What makes a better minibinder for an NTF2 family protein

The target is a nuclear transport factor 2 (NTF2) family protein from Bacteroidota, possibly a single domain of it. Its site is a face of a β-sheet with adjoining loops, where aromatic and aliphatic side chains lie among polar and charged ones. The structures and outcomes here are all computed, with none measured in an assay.

Target sequence: MKQLIFLAALSIGLFSCNSGTTDKNKMENLAIAKKYMEAVETNNAAIMDSLLADNYMGYGPSVGDSINKADAISNWKHNAANLYESVKYTRHQNMALTVGEGEQADPGDWVSNWAYLTIKYKDGRGPVNVWVNAVYKIENGKIARSRTFYNEADVLRQLNYEMVPREDVK

Starting binder, 85 residues: EEYDDFDDKEFLRLLEAMIEKLAEMFFENKDEFDEETQEEIEKLFKEAMRLYKEAEEDMDEDTMMQLQWAMGQILMMLQEAKEEQ

Structure prediction before any mutation:
């Protein structure tokens, strides 16, 4: 009985020490992703610029889609000024984790977010509602990589486009 | 810049780690879920594992989107089941 209690106390102590450091880093990474999405919602290009690493690359949702930092900010500013009336994230679900601890000097820190994205358009189209996942790789307190997933065909249907098969592919 | 195999391999490692973390959350808390919820979550894990295996062979957009959707559904169900208890 006493040996079992002693072992349990020792295990808790070791776990607590490790968890404390890891939890702080994960909390900081979650906050970075949250601030970035809030900057998107509020069309705050200065905050977006401060949160993206200089070597940032964003990917997806289509294969081959990529965008660097300058173009990501410029494209968002253009859309917020000319296309989007509002952009809102709701129903956030977040996961922070560290991957690849043994292979490199610096393990990869990631945040995965799932949310409903609602976009209203200035020309009266929409709203569009779409389930979106975005993963963010955090390096040195900034977003160095992101990858976004959503159903592009569903977005087009909500904007009153019809998808038809090409004759050569059915 | 172009995509390279190193970026894809890192991303696959991320996906595997996300599935593993979700499984840990499920098993550590499984007594908090009713039988129907456990069965649905297990079904979603089977689908996520199948999609991960497909992504290992051919990382295409549809496979990745479906995998991310399955993991998001698992996470949502884990949180909702706690509210029902």
């Amino acid at each position: 009985m006493k040996q079992l209690i002693f072992l349990a106390a020792l295990s808790i102590g070791l776990f607590s020490c490790n968890s404390g450091t890891t939890d702080k880093n994960k909390m900081e990474n979650l906050a970075i992703a949250k601030k970035y999405m809030e900057a998107v919602e509020t069309n705050n290009a200065a905050i977006m610029d401060s949160l993206l690493a200089d070597n940032y690359m964003g990917y997806g949702p289509s294969v081959g889609d990529s965008i660097n930092k300058a173009d990501a900010i410029s494209n968002w500013k253009h859309n917020a000024a000319n296309l989007y009336e509002s952009v809102k994230y709701t129903r956030h679900q977040n996961m922070a984790l560290t991957v690849g601890e043994g292979e490199q000097a610096d393990p990869g820190d990631w945040v995965s977010n799932w949310a409903y994205l609602t976009i209203k358009y200035k020309d009266g189209r929409g709203p569009v509602n779409v389930w979106v996942n975005a993963v963010y790789k955090i390096e040195n307190g900034k977003i160095a990589r992101s990858r976004t997933f959503y159903n592009e065909a569903d977005v087009l249907r909500q904007l009153n486009y019809e998808m038809v098969p090409r004759e050569d592919v059915k | 810049e172009e995509y390279d195999d190193f970026d894809d391999k890192e991303f696959l490692r991320l996906l595997e780690a996300m599935i593993e973390k979700l499984a840990e959350m499920f098993f550590e808390n499984k007594d908090e879920f009713d039988e129907e919820t456990q069965e649905e979550i297990e079904k979603l894990f089977k689908e996520a594992m199948r999609l991960y295996k497909e992504a290992e062979e051919d990382m295409d957009e549809d496979t990745m989107m479906q995998l991310q959707w399955a993991m998001g559904q698992i996470l949502m169900m884990l949180q909702e089941a706690k509210e029902e208890q």

The binder first meets the target through helices 1 and 3. Every swap is in the binder, and each mutant is built on and compared with the running best, initially the starting design.

Mutant 1. What happens with Tyr3Leu in the N-terminal loop and Met18Arg in helix 1? Prediction: The mutant is a far poorer predicted binder and is dropped. The model cannot place it reliably on the target. Tyr3 has no consistent partner at this stage, whereas Met18 rests on the target's Met95, Leu97, Ser112 and Trp114. Putting a charge into that largely nonpolar patch is the likelier cause.

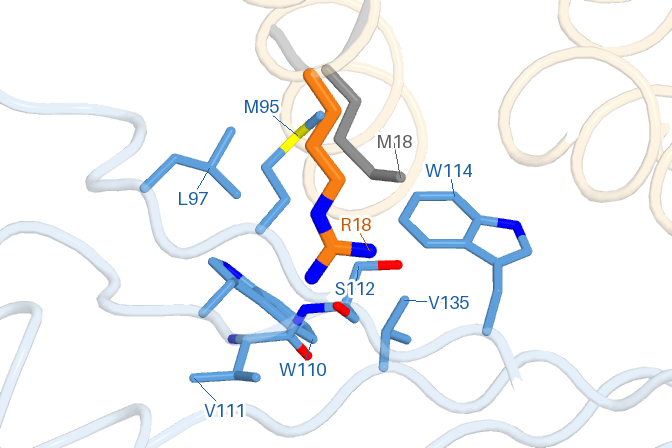
Met18Arg laid onto the earlier pose near target Met95, Leu97, Ser112 and Trp114, with the old side chain gray, the new one orange and target residues blue. Each close-up shows one of several predicted models, with close polar atoms joined by dashes; the description keeps to bonds found in a majority of the models.

Mutant 2. How do Glu10Pro and Leu14Tyr in helix 1 fare with Leu75Asn in helix 3? Prediction: They are computed to be highly unfavorable and are discarded. No dependable binding arrangement emerges. Glu10 originally pairs with target Lys137, Leu14 lies against target Leu97, Trp110 and Val135, and Leu75 against target Gln93 and Trp114. Proline may disturb the helix, tyrosine may crowd its neighbors, and asparagine offers less nonpolar surface.

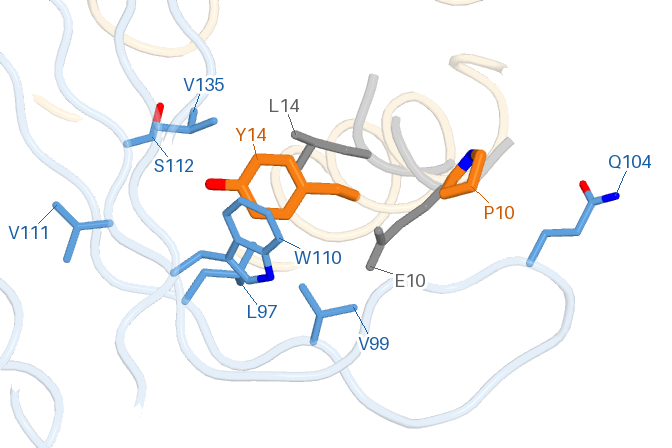
Leu14Tyr and Glu10Pro near target Leu97, Trp110 and Val135.

Mutant 3. What follows from Tyr3Thr together with Glu10Asp, Arg13Val and Ala17Val in helix 1? Prediction: This mutant is predicted to bind much worse and is set aside. The binder shifts, and the shorter Asp10 touches target Ala105, giving up Trp110 and the Lys137 salt bridge. Val17 moves from target Val99 to Leu97, which the binder's Met18 leaves. Val13 only grazes the target and Thr3 stays free. Valine's low helix propensity may also contribute.

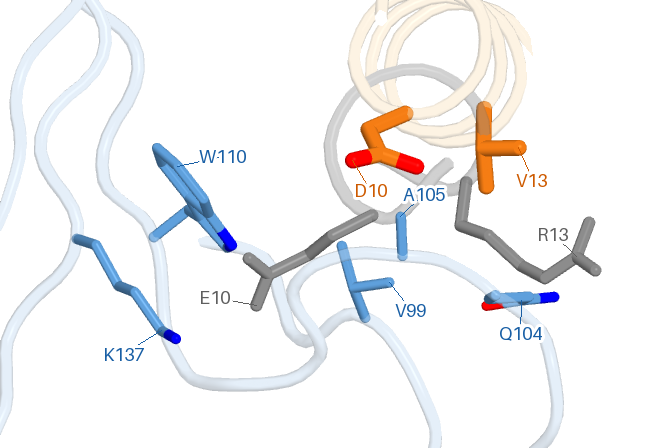
Glu10Asp and Arg13Val near target Val99, Gln104, Ala105, Trp110 and Lys137.

Mutant 4. What about Tyr3Glu, Phe11Tyr in helix 1 and Gln68Glu in helix 3? Prediction: The mutant is far less likely to bind, by the model, and is not kept. Its placement becomes uncertain. In the running best, Phe11 sits against target Arg147 and Phe149, while Gln68 hydrogen-bonds to target Asn133 and lies beside Phe149. A partly buried negative charge at 68 could be costly, though no swap is isolated.

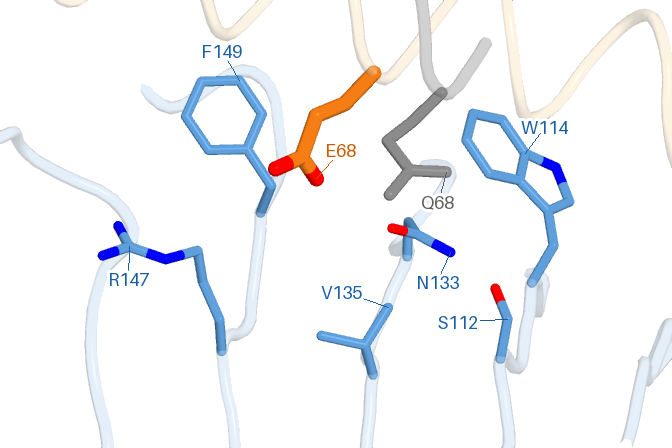
Gln68Glu near target Trp114, Asn133 and Phe149.

Mutant 5. How does Glu10Asp do alongside Glu61Lys, Met65Leu and Gln79Tyr in helix 3? Prediction: The combination is computed to be strongly unfavorable and is dropped. The model settles on no reliable complex. Lys61 might have relieved the repulsion between Glu61 and target Glu152, but the swaps also alter the binder's partners for target Lys137, Asn151 and Gln93. The cause remains unclear.

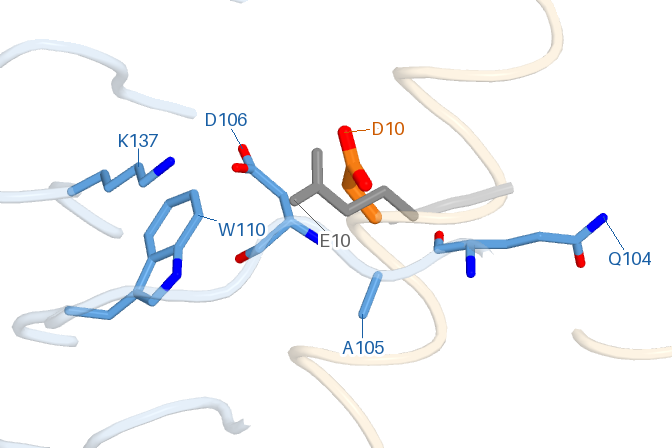
Glu10Asp near target Ala105, Asp106, Trp110 and Lys137.

Mutant 6. What do Ala17Val and Gln79His do as a pair? Prediction: They give a much poorer predicted binder, so the starting design stays. Val17 again trades target Val99 for Leu97, and His79 gains a hydrogen bond to target Gln93. The binder's Asp8 pairs with target Arg147, but Glu10 leaves target Trp110 and Lys137 for the like-charged Asp106. That rearrangement may outweigh the gains.

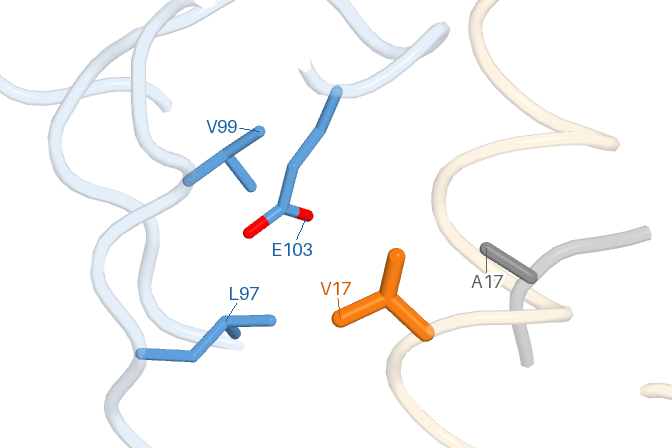
Ala17Val near target Leu97, Val99 and Glu103.

Mutant 7. What is the effect of Gln68Ile and Leu75Met, both in helix 3? Prediction: This mutant is predicted to bind better and becomes the running best. Ile68 gives up the hydrogen bond to target Asn133 but still touches it and Phe149, and keeps its backbone bond to Trp114. Met75 retains leucine's partners. The binder repositions, bringing its Trp69 against target Trp114, Trp131 and Val132. A nonpolar side chain at 68 plausibly suits these aromatic surroundings.

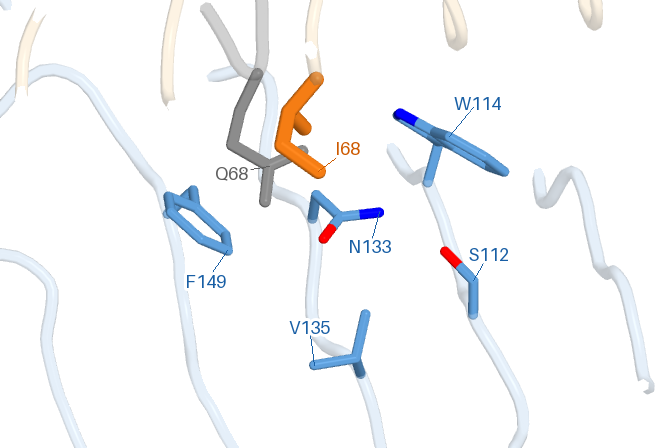
Gln68Ile near target Trp114, Asn133 and Phe149.

Mutant 8. What comes of Phe11Tyr with Met65Thr and Trp69Tyr in helix 3? Prediction: The swaps are computed to be favorable and are carried forward. Tyr11 hydrogen-bonds to target Asn133 and adds Val135 and Arg147 to its contact with Phe149. Thr65 bonds to target Asn151, while the smaller Tyr69 keeps only Trp131. As the binder shifts, its Asp8 pairs with target Arg147 and its Glu10 loses Lys137, so that original salt bridge appears dispensable. Evidently Tyr11, also in mutant 4, is acceptable in this setting.

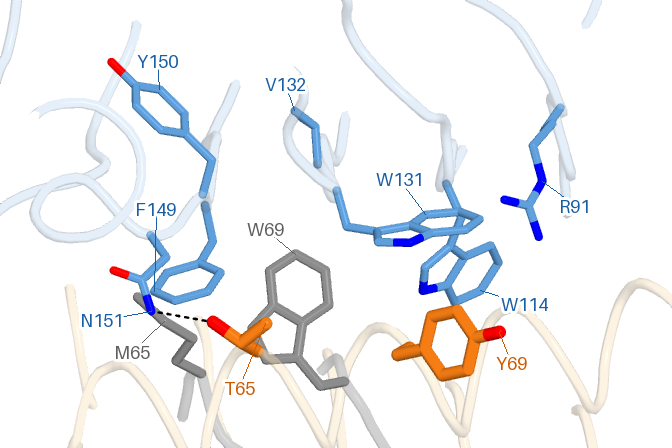
Trp69Tyr and Met65Thr near target Trp114, Trp131, Phe149 and Asn151.

Mutant 9. How does Asp4Gly in the N-terminal loop fare with Met71Gln, Met75Leu and Met76Lys in helix 3? Prediction: The mutant is more likely to bind, by the model, and takes over as the running best. Gln71 stays against target Trp114 and adds a hydrogen bond to it, which may explain part of the gain. The restored Leu75 adds target Asn94 to Gln93, Met95 and Trp114. Lys76 keeps target Gln93, and Gly4 brushes target Tyr59. The binder's Arg13 gains a bond to the backbone of target Gln104, while Thr65 loses its bond to Asn151.

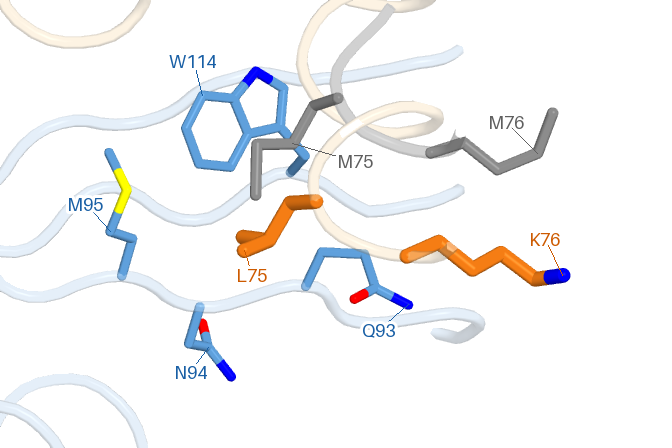
Met75Leu and Met76Lys near target Gln93, Asn94, Met95 and Trp114.

Mutant 10. What happens with Met18Gln, Met25Leu and Phe27Ser in helix 1, plus Gln79Arg? Prediction: Predicted binding is about the same, and the running best stays. Gln18 keeps target Met95, Ser112 and Trp114, losing Val135 but hydrogen-bonding to Ser112. Arg79 bonds to the backbone of target Asn94, while positions 25 and 27 contribute little or no contact. Position 18 seems to accept a neutral polar side chain of methionine's size.

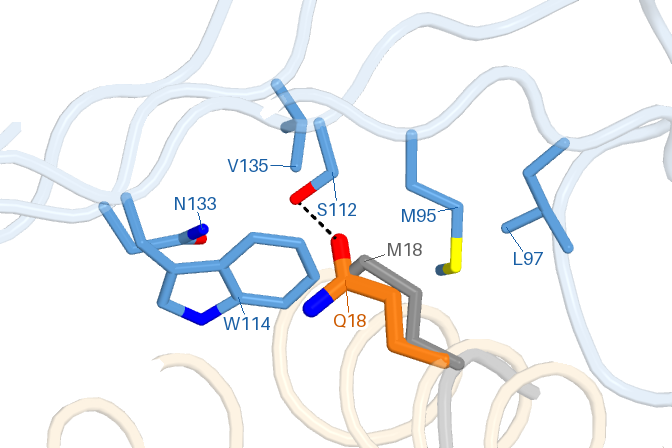
Met18Gln near target Met95, Ser112, Trp114 and Val135.

Mutant 11. What does Ala17Val do when paired with Glu61Pro in helix 3? Prediction: The pair is computed to be roughly neutral and is not adopted. Pro61 keeps target Asn151 but sheds both the repulsion from Glu152 and a bond to the Ala153 backbone, changes that may cancel. Val17 only skims the target around Leu97 and Ala105. Its tolerance here suggests that its effect depends on context.

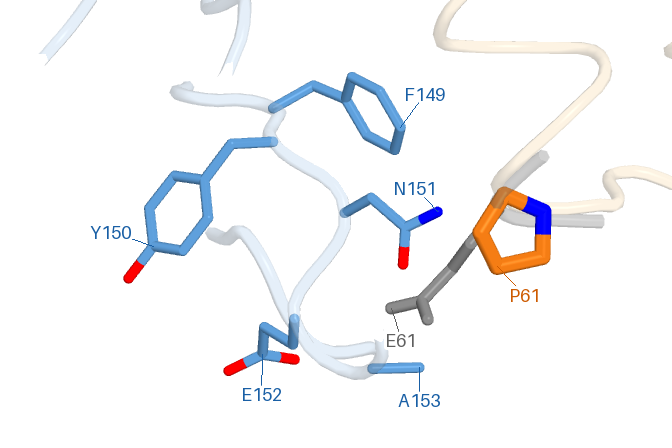
Glu61Pro near target Asn151, Glu152 and Ala153.

Mutant 12. What about Lys43Arg in helix 2, with Asp62Glu and Met64Val in helix 3? Prediction: The mutant is an equally good predicted binder, or nearly so, and is not kept. Position 43 remains clear of the target, Glu62 preserves the hydrogen bond to target Asn151, and Val64 still meets target Phe149. These conservative swaps seem to do the same jobs.

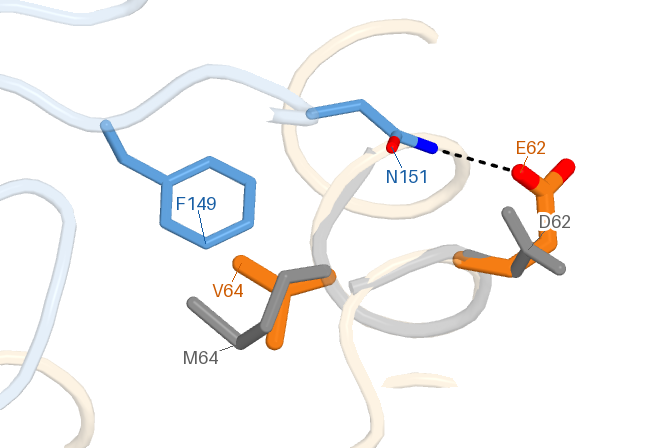
Met64Val and Asp62Glu near target Phe149 and Asn151.

Mutant 13. How do Tyr3Gly and Asp62Glu fare together? Prediction: The mutant is about as likely to bind, by the model, leaving the running best in place. Tyr3 by now lies against target Lys137 and Arg145 and hydrogen-bonds to Glu139, whereas glycine merely brushes Arg145. Glu62 also loses the bond to target Asn151. These peripheral contacts apparently count for little.

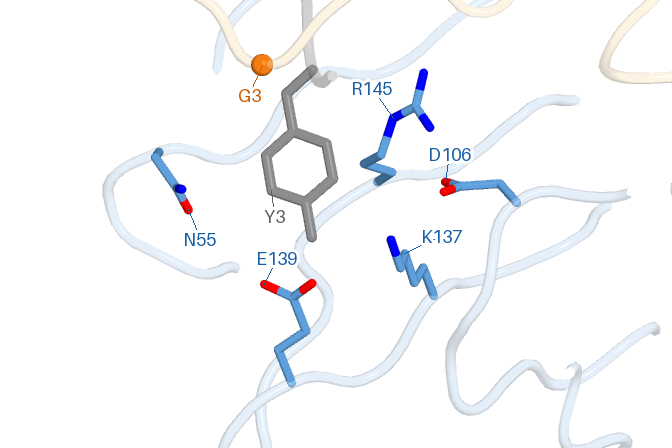
Tyr3Gly near target Lys137, Glu139 and Arg145.

Mutant 14. What results from combining Glu61Pro and Met64Val? Prediction: The mutant is predicted to bind about equally well and is not carried forward. Pro61 and Val64 keep target Asn151 and Phe149, respectively, and proline again removes both a repulsion and a hydrogen bond. The binder's Arg13 loses its bond to target Gln104 without evident cost.

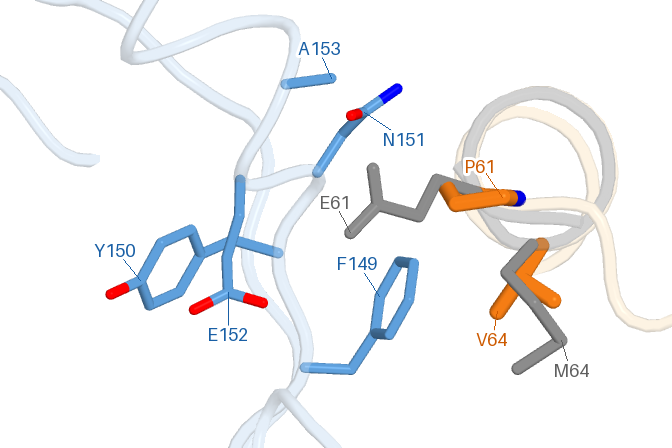
Glu61Pro and Met64Val near target Phe149, Asn151, Glu152 and Ala153.

Mutant 15. What does Met59Phe, in the loop before helix 3, do with Met64Val? Prediction: The computed effect is negligible, and the running best stands. Met59 only grazes target Arg147, while Phe59 joins Val64 against target Phe149. The binder's Ile68 loses target Trp131, possibly offsetting the added aromatic contact.

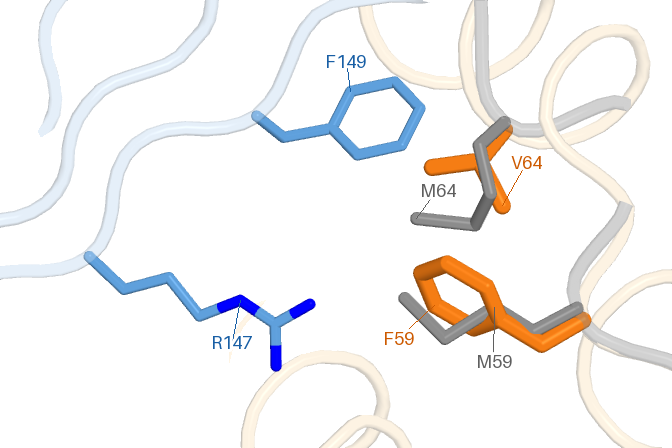
Met59Phe and Met64Val near target Arg147 and Phe149.

Mutant 16. How does Met59Phe fare with Glu16Lys in helix 1 and Asp62Glu? Prediction: This is neither a better nor a poorer predicted binder, and it is set aside. Phe59 again reaches target Phe149, Lys16 comes just within reach of target Gln104, and Glu62 no longer bonds to target Asn151. Extra contact at this edge again brings no net gain.

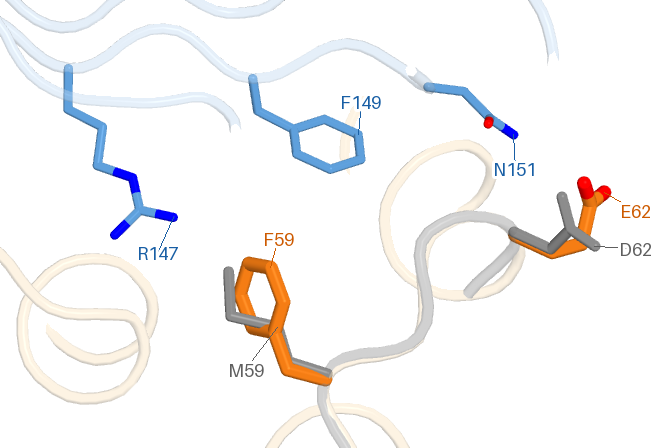
Met59Phe and Asp62Glu near target Arg147, Phe149 and Asn151.

Mutant 17. What follows from Phe6Ile in the N-terminal loop, with Arg13Gln, Leu14Val and Phe26Met in helix 1? Prediction: The mutant is predicted to bind worse and is dropped. Phe6 nestles among target Tyr59, Trp110, Val135 and Arg145 to Arg147, with a backbone bond to Arg147, but Ile6 disengages. Gln13 loses the bond to target Gln104, Val14 loses target Ala105, and position 26 stays free. The binder shifts, and its Asp7 and Gln71 lose hydrogen bonds too. Removal of the Phe6 ring is the likeliest cause, though it is not tested alone.

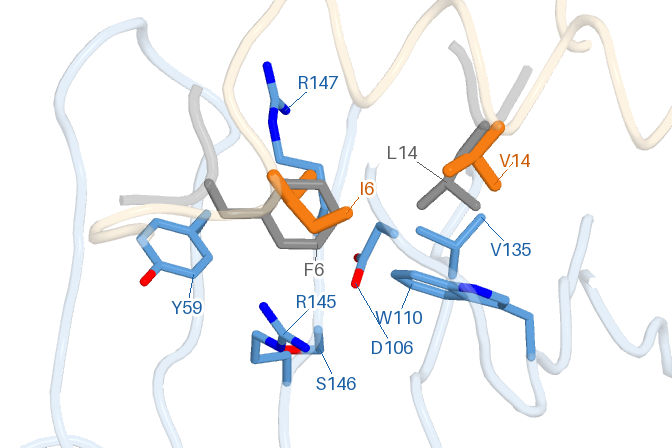
Phe6Ile and Leu14Val near target Tyr59, Trp110, Val135, Arg145 and Arg147.

The overall best is mutant 9, a far better predicted binder than the start, with a confidently modelled interface. It carries Asp4Gly, Phe11Tyr, Met65Thr, Gln68Ile, Trp69Tyr, Met71Gln and Met76Lys, with position 75 back to leucine.

Final sequence: EEYGDFDDKEYLRLLEAMIEKLAEMFFENKDEFDEETQEEIEKLFKEAMRLYKEAEEDMDEDTMTQLIYAQGQILKMLQEAKEEQ

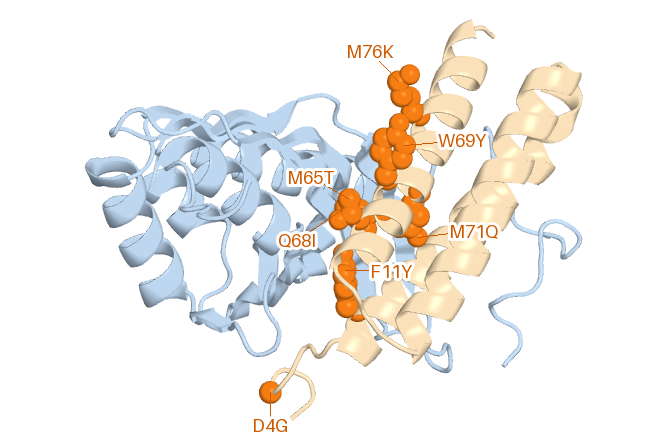
The whole final complex, with the target pale blue, the binder pale orange and side chains that differ from the start shown as orange spheres.

For this target, the predictions favor a nonpolar core across the sheet. In the binder, that means an aromatic ring at 6 by target Tyr59 and Trp110, leucine at 14 by Trp110 and Val135, methionine or glutamine at 18 by Met95 and Trp114, isoleucine at 68 by Trp131 and Phe149, and leucine or methionine at 75 by Gln93 and Trp114. They also favor well-placed polar partners: the binder's Tyr11 for target Asn133, Gln71 for Trp114, and Asp8 for Arg147.

Binder positions 3, 59, 61, 62 and 64 tolerate the swaps tried on the best design, without predicted gain. The predictions argue against charges at 18 or 68, proline or aspartate at 10, reshaping Leu14, a small polar residue at 75, and losing the ring at 6. Because every mutant combines swaps, these preferences remain inferences.